A glutamine set among leucines, an isoleucine and a valine marks a largely nonpolar sheet on the target, a bacterial iron-only hydrogenase system regulator. The binder is a 74-residue miniprotein whose strands lie against this sheet. Every structure and binding effect described here comes from computation rather than measurement.

Target sequence: MNCYQIMAVRIADRGKSAVEVQRILTEYGCSIMTRLGLHDQSTPGTCSPSGLLVLQLCCDAEISKELEKKLSALEGVKAKLADLSD

Starting binder: GPPMREVRVERLELEEGEYLYILFVNGRLFAAAYREDGKPPVVVRLARPDDEEVREAKRILRSLGFPVENVRVQ

Folding the sequences together gives this model.
């Protein structure tokens, strides 16, 4: 059990990938302590399709690596796991 | 628990020239801020229950060059 894991999830086009990203995050909901969106603020009249999501994970390393793989398998989605436990 | 706050700041390089600053307070993700070389820094928000945590996060983010007046709080 390691609660000092951060996953940065870049989404090139949120309009195309948001449903699948959310479905995967729901599947791993018990492993996600906190999520913050950095680019989910589209201003009115402007479309910003890209997004950056930051997740704090609290799970074993095999679960976090599994989530990283599932997210990165989506077209236009790149997930990067950082283990900050030490 | 103890009345003290443990604040931990981490910097992650996502890609060359792209950085994510992570603030933990008492072991929980409290704030994240994004910076890309050549672009204005972007600050994304925090969970708060505590005004002192918000002020401390703003102080840290300001010291790192982020515009704290745009910090979003839930």
């Amino acid at each position: 059990m390691n609660c000092y894991q951060i996953m940065a999830v870049r989404i090139a086009d949120r309009g195309k990938s948001a449903v699948e990203v959310q479905r995967i995050l729901t599947e791993y909901g018990c492993s996600i302590m906190t999520r913050l969106g950095l680019h989910d603020q589209s201003t009115p009249g402007t479309c910003s399709p890209s997004g950056l999501l930051v997740l704090q994970l609290c799970c074993d390393a095999e679960i976090s690596k599994e989530l990283e793989k599932k997210l990165s398998a989506l077209e236009g989605v790149k997930a990067k796991l950082a283990d900050l436990s030490d | 628990g103890p009345p003290m706050r443990e604040v931990r700041v981490e910097r992650l390089e996502l890609e060359e020239g792209e950085y994510l600053y992570i603030l933990f307070v008492n072991g929980r993700l409290f704030a994240a801020a994004y910076r890309e070389d050549g672009k204005p820094p972007v600050v994304v928000r925090l969970a708060r229950p505590d005004d002192e945590e918000v002020r401390e996060a703003k102080r840290i983010l300001r010291s790192l060059g982020f515009p704290v007046e745009n910090v979003r709080v839930q």

That glutamine, target Q56, forms hydrogen bonds with the backbone of binder G27 and L29. Each trial mutates the baseline, the best binder so far, and is compared with it.

## Trial 1: Strands 1 and 4

Q: Binder L12 rests on target I6, A82 and L84, E15 pairs with target K78, and L46 grazes target L36. What do L12F, E15K and L46E do?

A: Predicted binding is much weaker. F12 keeps the same partners, but K15 gives up the salt bridge and lies near target R10, so charge repulsion may contribute.

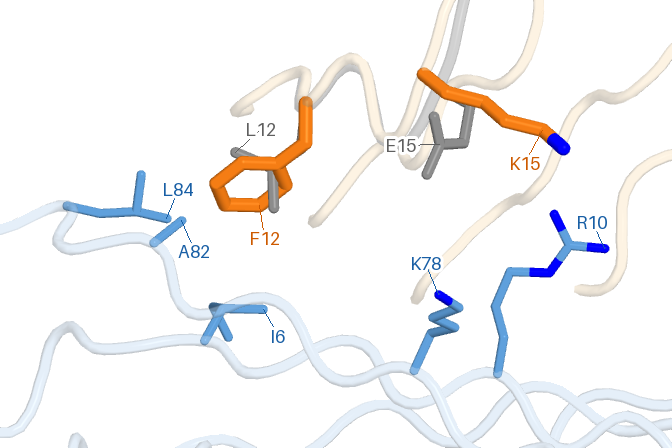
L12F and E15K near target I6, R10, K78, A82 and L84, with old side chains gray, new ones orange and target residues blue. In every panel, a dashed line is a polar contact in that particular model; the text follows the consensus of the predictions, so the two can differ.

## Trial 2: An acid and a ring

Q: Binder L14 contacts target A8 and L52 and bonds through its backbone to target K80, while A31 skims target L36. How do L14E and A31Y fare?

A: They come out far behind in the prediction, and the binder cannot be placed reliably. A charge in a nonpolar patch is one possible cause.

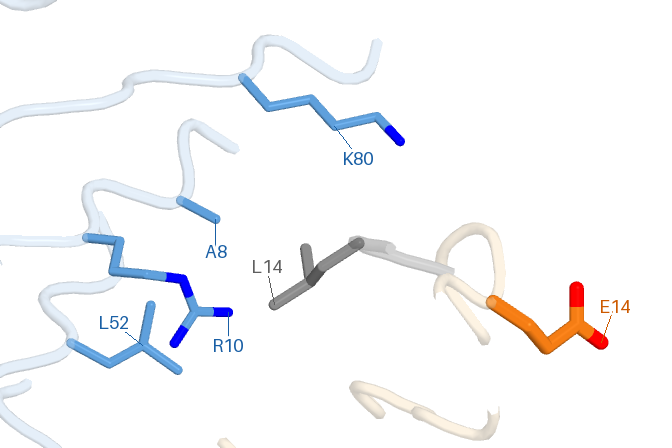
L14E, overlaid on the earlier pose, beside target A8, R10, L52 and K80.

## Trial 3: An isomer and a serine

Q: Binder L12 meets target I6, A82 and L84, whereas V25 has no lasting target contact. What follows from L12I and V25S?

A: The pair is expected to enhance affinity, and both enter the baseline. I12 keeps those partners and S25 stays out of contact. Binder R45 and A47 gain target L38 and L36 respectively, which suggests a subtle reseating.

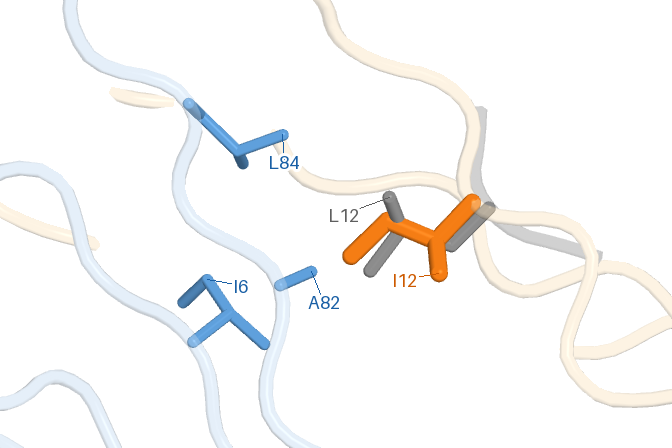
L12I against target I6, A82 and L84.

## Trial 4: Exchanging arginines

Q: Binder R8 touches target Y4 and bonds to the backbone of target L84, A31 grazes target L36, and R45 leans on target L38. What about R8L, A31F and R45L?

A: The predicted effect is strongly negative. The binder shifts, and none of the new side chains holds a target contact. Leucine cannot replace the hydrogen bond from R8, which may be part of the cost.

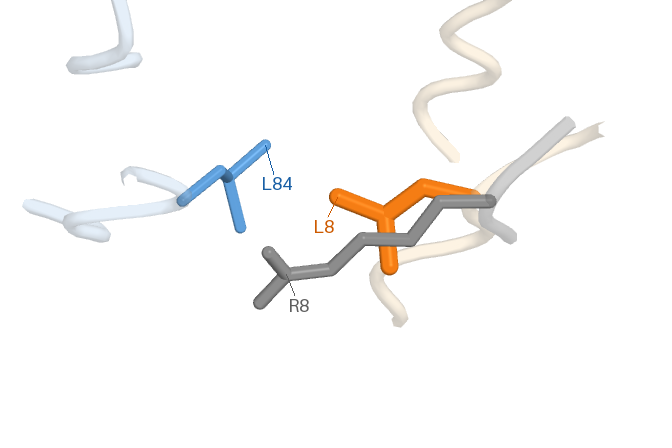
R8L near target L84, with the old binder overlaid on the new pose.

## Trial 5: Strands 2 and 4

Q: Binder E18 pairs with target R10, R45 contacts target L38, and L46 brushes target L36. Where do E18M, R45K and L46I lead?

A: They are predicted to impair binding. M18 touches target R10 without a charge pair, K45 only skims target L36, and I46 has no stable partner. Binder E15 switches from target K78 to R10, so the net loss of a salt bridge may matter.

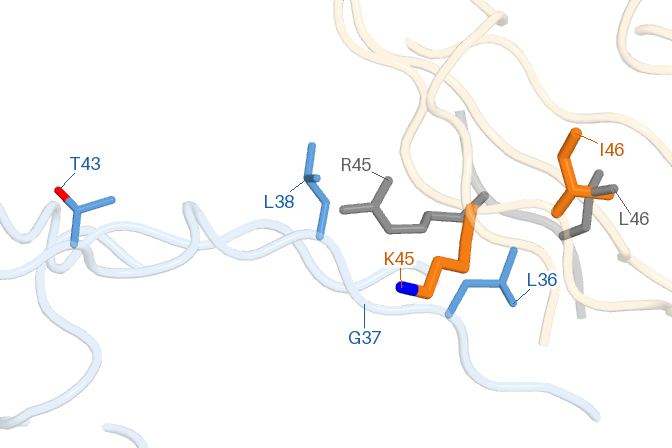
R45K and L46I near target L36, G37 and L38.

## Trial 6: Strands 1 and 2

Q: Binder R8 engages target Y4 and L84, I12 covers target I6, A82 and L84, and E18 pairs with target R10. What happens with R8M, I12F and E18D?

A: Predicted binding is far weaker. D18 retains the salt bridge, but M8 disengages, F12 sits on target A8 and A82, and binder F24 loses target Y4 and Q56. The strand 1 mutations probably disturb the surrounding fit.

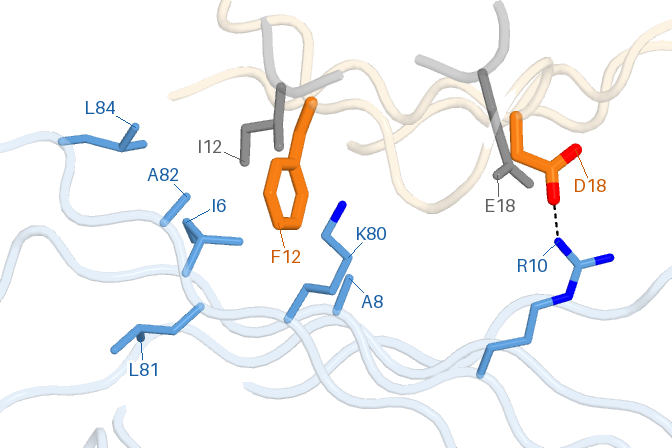
I12F and E18D with target I6, A8, R10, A82 and L84.

## Trial 7: Larger nonpolar side chains

Q: Binder F24 nestles among target Y4, I6, Q56 and L84, V43 meets target L38, and A47 meets target L36. How do F24W, V43I and A47V compare?

A: They are expected to reduce affinity sharply. W24 and V47 keep their partners, but I43 loses contact and binder I12 leaves target L84. The added bulk may push neighbors off the sheet.

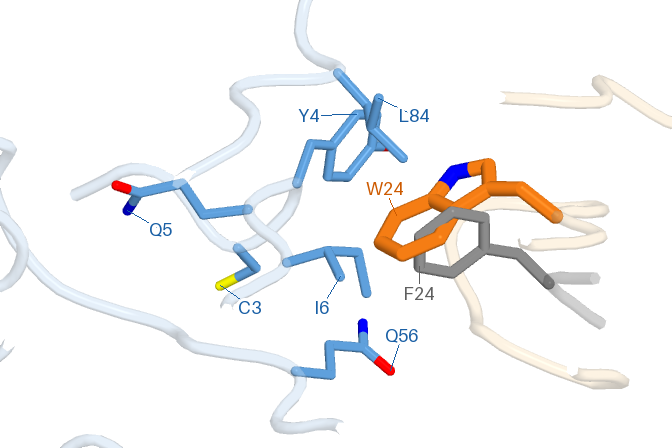
F24W among target Y4, I6, Q56 and L84.

## Trial 8: Across three strands

Q: Binder I12 lies on target I6, A82 and L84, R28 on target M33, and L46 lightly on target L36. What comes of I12S, R28K and L46M?

A: This variant falls far behind in the prediction. K28 and M46 preserve the old contacts, while S12 scarcely reaches target A82. Lost nonpolar packing at position 12 is the likeliest explanation.

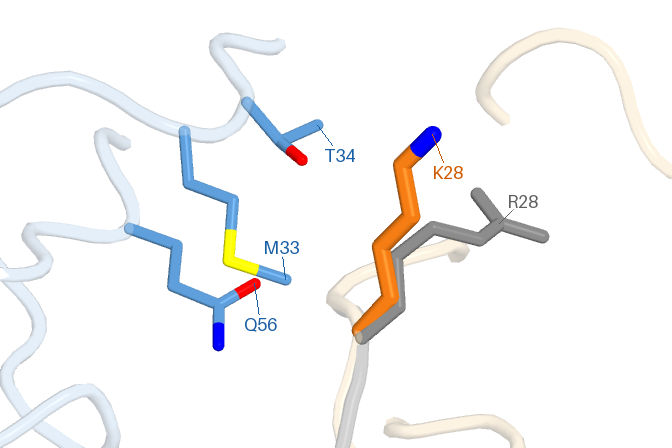
R28K beside target M33, T34 and Q56.

## Trial 9: Two lysines

Q: The backbone of binder E13 bonds to target K80, and A32 just reaches target L36, L38 and V54. What do E13K and A32K bring?

A: The effect on predicted binding is large and negative. K13 keeps the backbone bond. K32 presses against those nonpolar residues and bonds to the target backbone at L36, G37 and L52, but burying its charge may cost more than these bonds repay.

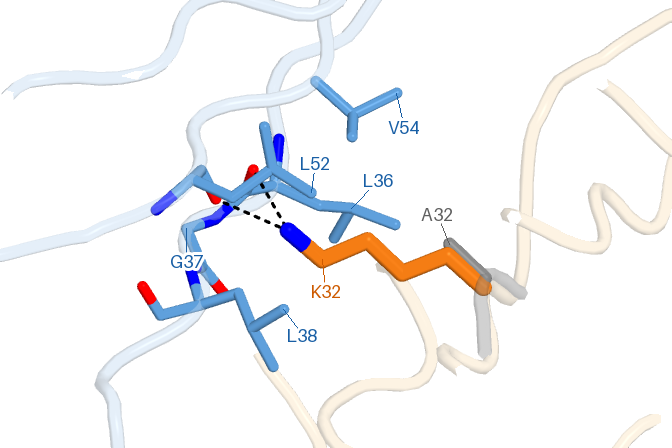
A32K amid target L36, G37, L38, L52 and V54.

## Trial 10: Strands 3 and 5

Q: Binder L29 lies against target T34, L36 and Q56, and Q74 bonds to the backbone of target G37. What is the result of L29Y and Q74L?

A: They are predicted to impair binding severely, and no dependable arrangement emerges. Leucine cannot make the side-chain bond of Q74 and tyrosine may crowd its site, but there are no contacts to confirm a cause.

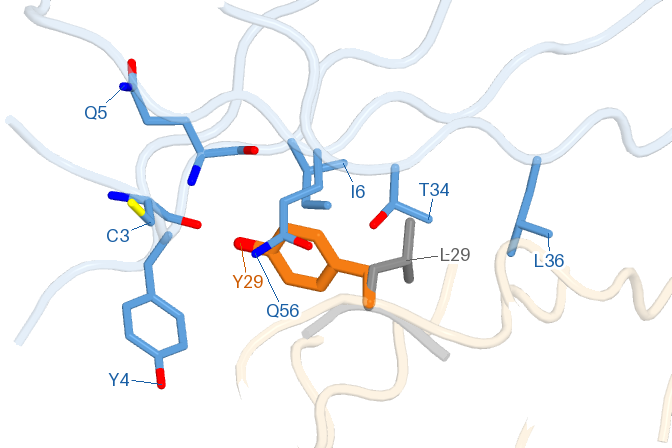
L29Y, overlaid on the earlier pose, near target Y4, I6, T34, L36 and Q56.

## Trial 11: Proline and tyrosine

Q: Binder E13 makes a backbone bond to target K80, and L29 touches target T34, L36 and Q56. What if L29Y comes with E13P?

A: Predicted binding is again much weaker. P13 keeps the bond and Y29 adds target I6 and V54, but binder I12 and F24 lose contacts. The ring may displace them, although proline could also strain strand 1.

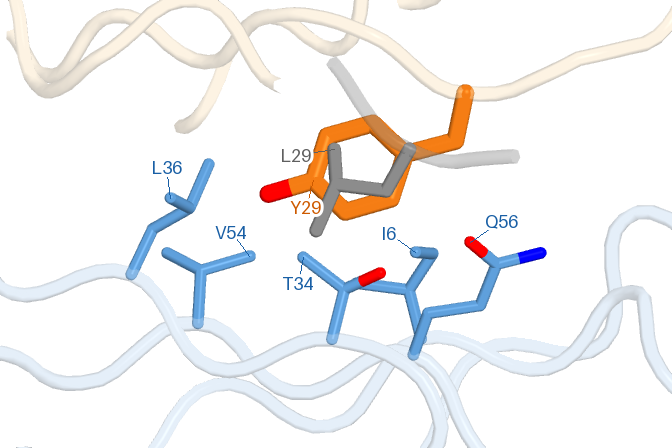
L29Y with target I6, T34, L36, V54 and Q56.

## Trial 12: An amide and a hydroxyl

Q: Binder E15 pairs with target K78, and F24 contacts target Y4, I6, Q56 and L84. How do E15N and F24Y turn out?

A: They are expected to reduce affinity greatly. N15 loses the salt bridge, and Y24 retains only target I6 and L84. The hydroxyl may be hard to accommodate, though neither mutation is tested alone.

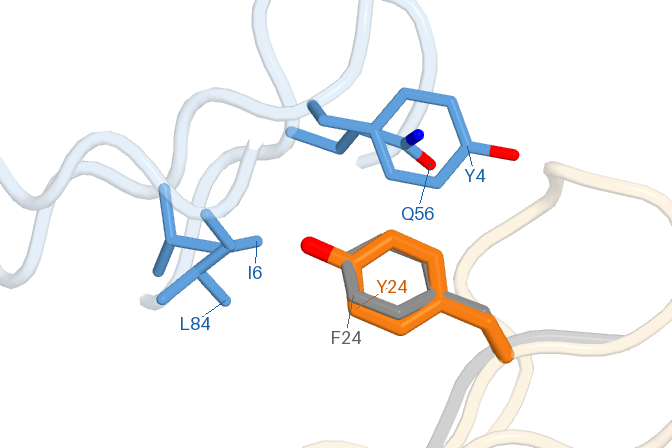
F24Y beside target Y4, I6, Q56 and L84.

## Trial 13: Exchanging isoleucines

Q: Binder I12 and I22 both touch target I6, and I12 also meets target A82 and L84. What do I12V and I22L change?

A: Predicted binding is about the same, so the baseline stays. V12 loses target I6, L22 keeps it, and binder L29 gains a backbone bond to target T34. These small differences may cancel.

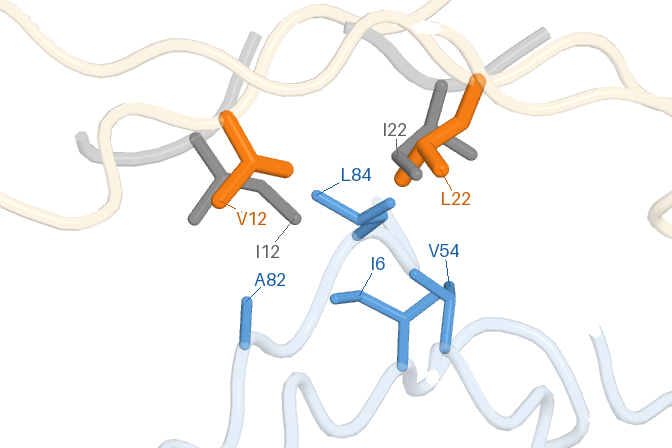
I12V and I22L near target I6, V54, A82 and L84.

## Trial 14: Replacing two rings

Q: Binder I12 and F24 share target I6 and L84, while Y34 bonds to target R10 and rests on target L52. What follows from I12L, F24Q and Y34V?

A: The variant comes out behind in the prediction. L12 holds only target A82, Q24 merely grazes target Y4 and Q56, and V34 keeps only target L52. Reduced nonpolar coverage probably contributes.

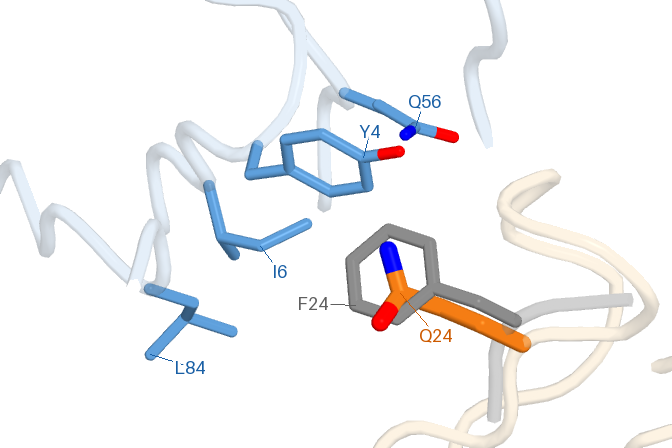
F24Q with target Y4, I6, Q56 and L84.

## Trial 15: Glycine and alanine positions

Q: Binder G27 bonds through its backbone to target Q56, and A32 brushes target L36, L38 and V54. How do G27D and A32Y fare?

A: The predicted effect is strongly negative. D27 adds target Y4, and Y32 contacts alanine's neighbors and bonds to the target backbone at G37 and L38. Yet binder L14 loses its bond to target K80, and binder I12 and F24 shed contacts, suggesting that the larger residues wedge the sheets apart.

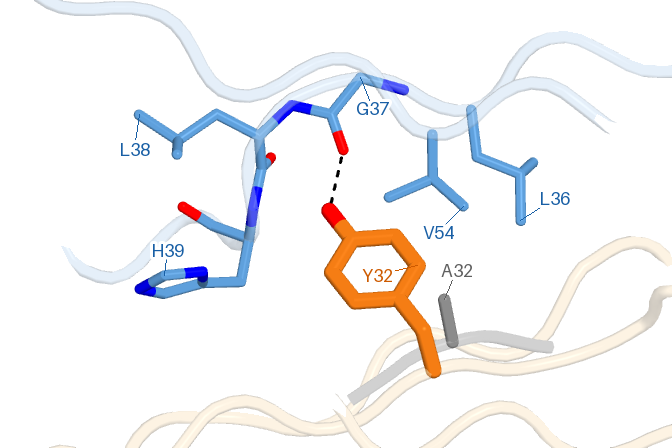
A32Y near target L36, G37, L38 and V54.

## Trial 16: Shorter relatives

Q: Binder E18 pairs with target R10, R28 touches target M33, and L29 spans target T34, L36 and Q56. What about E18D, R28K and L29V?

A: Predicted binding is weaker. K28 keeps its partner, but D18 hardly reaches target R10 and V29 retains only target Q56. Since D18 forms the salt bridge in trial 6, valine's short reach may be the better explanation.

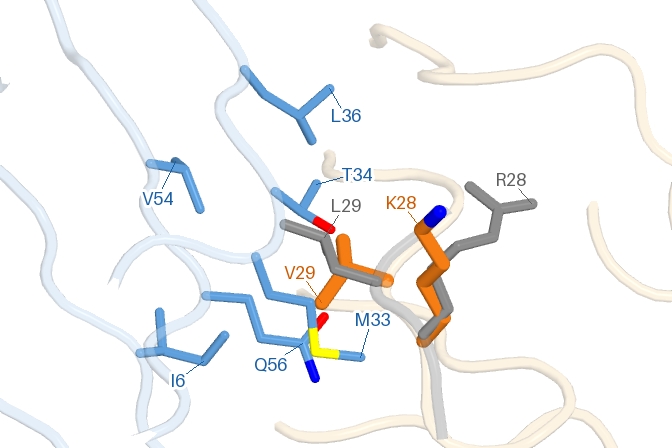
L29V and R28K near target M33, T34, L36 and Q56.

## Trial 17: Two strands and a loop

Q: Binder I22 contacts target I6, V42 skims target H39 from a loop, and R45 lies on target L38. What do I22L, V42P and R45V do?

A: They are predicted to improve binding, and all three join the baseline. L22 keeps target I6, P42 has no lasting contact, and V45 settles on target L36. Binder A32 gains target L38, and L29 adds a backbone bond to target T34. Compact, strand-favoring valine may suit this surface and proline may stiffen the loop, but their effects are not separated.

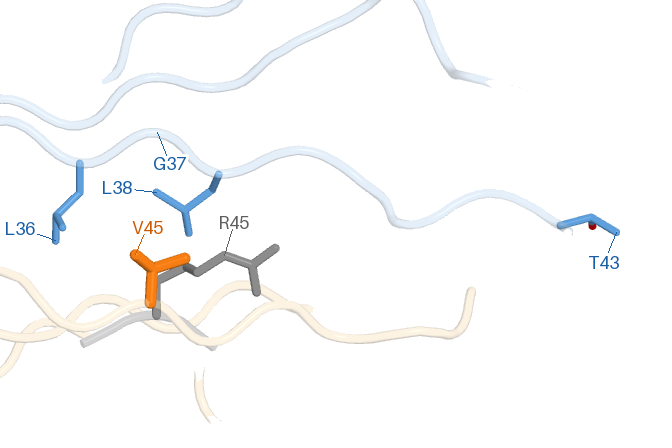
R45V beside target L36, G37 and L38.

## What this target wants

The best design carries L12I, I22L, V25S, V42P and R45V, and comes out far ahead of the start in the prediction.

Final binder: GPPMREVRVERIELEEGEYLYLLFSNGRLFAAAYREDGKPPPVVVLARPDDEEVREAKRILRSLGFPVENVRVQ

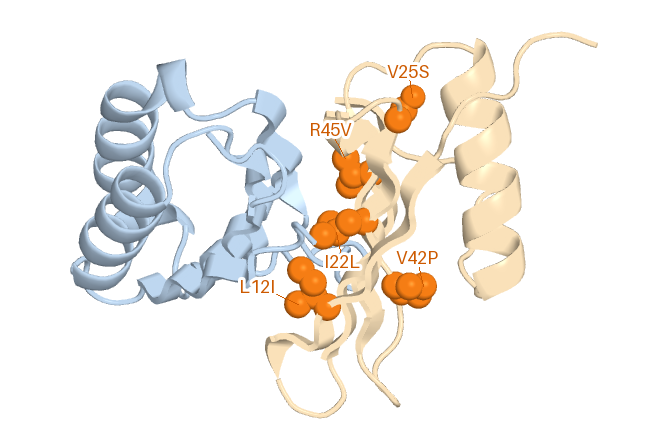
The final complex, with the target pale blue, the binder pale orange and side chains that differ from the start as orange spheres.

The predictions favor a closely fitted nonpolar face, although each preference is inferred from combined mutations. At its center, binder F24 covers target Y4, I6, Q56 and L84, while binder L29 spans target T34, L36 and Q56. Around them, the favored binder has isoleucine or perhaps valine at 12, leucine at 14, leucine or isoleucine at 22, and compact A32, V43, V45 and A47 over target L36 and L38.

Polar contacts complete the favored pattern: backbone bonds from binder G27 and L29 to target Q56, binder R8 reaching the backbone of target L84 and the charge of target D86, and binder E18 paired with target R10.

The predictions disfavor rings at binder positions 12, 29, 31 and 32, charges at 14 and 32, serine at 12, lysine near target R10, and the replacements tried for R8 and F24. They suggest that extra contacts are worth little when the side chain making them unseats its neighbors.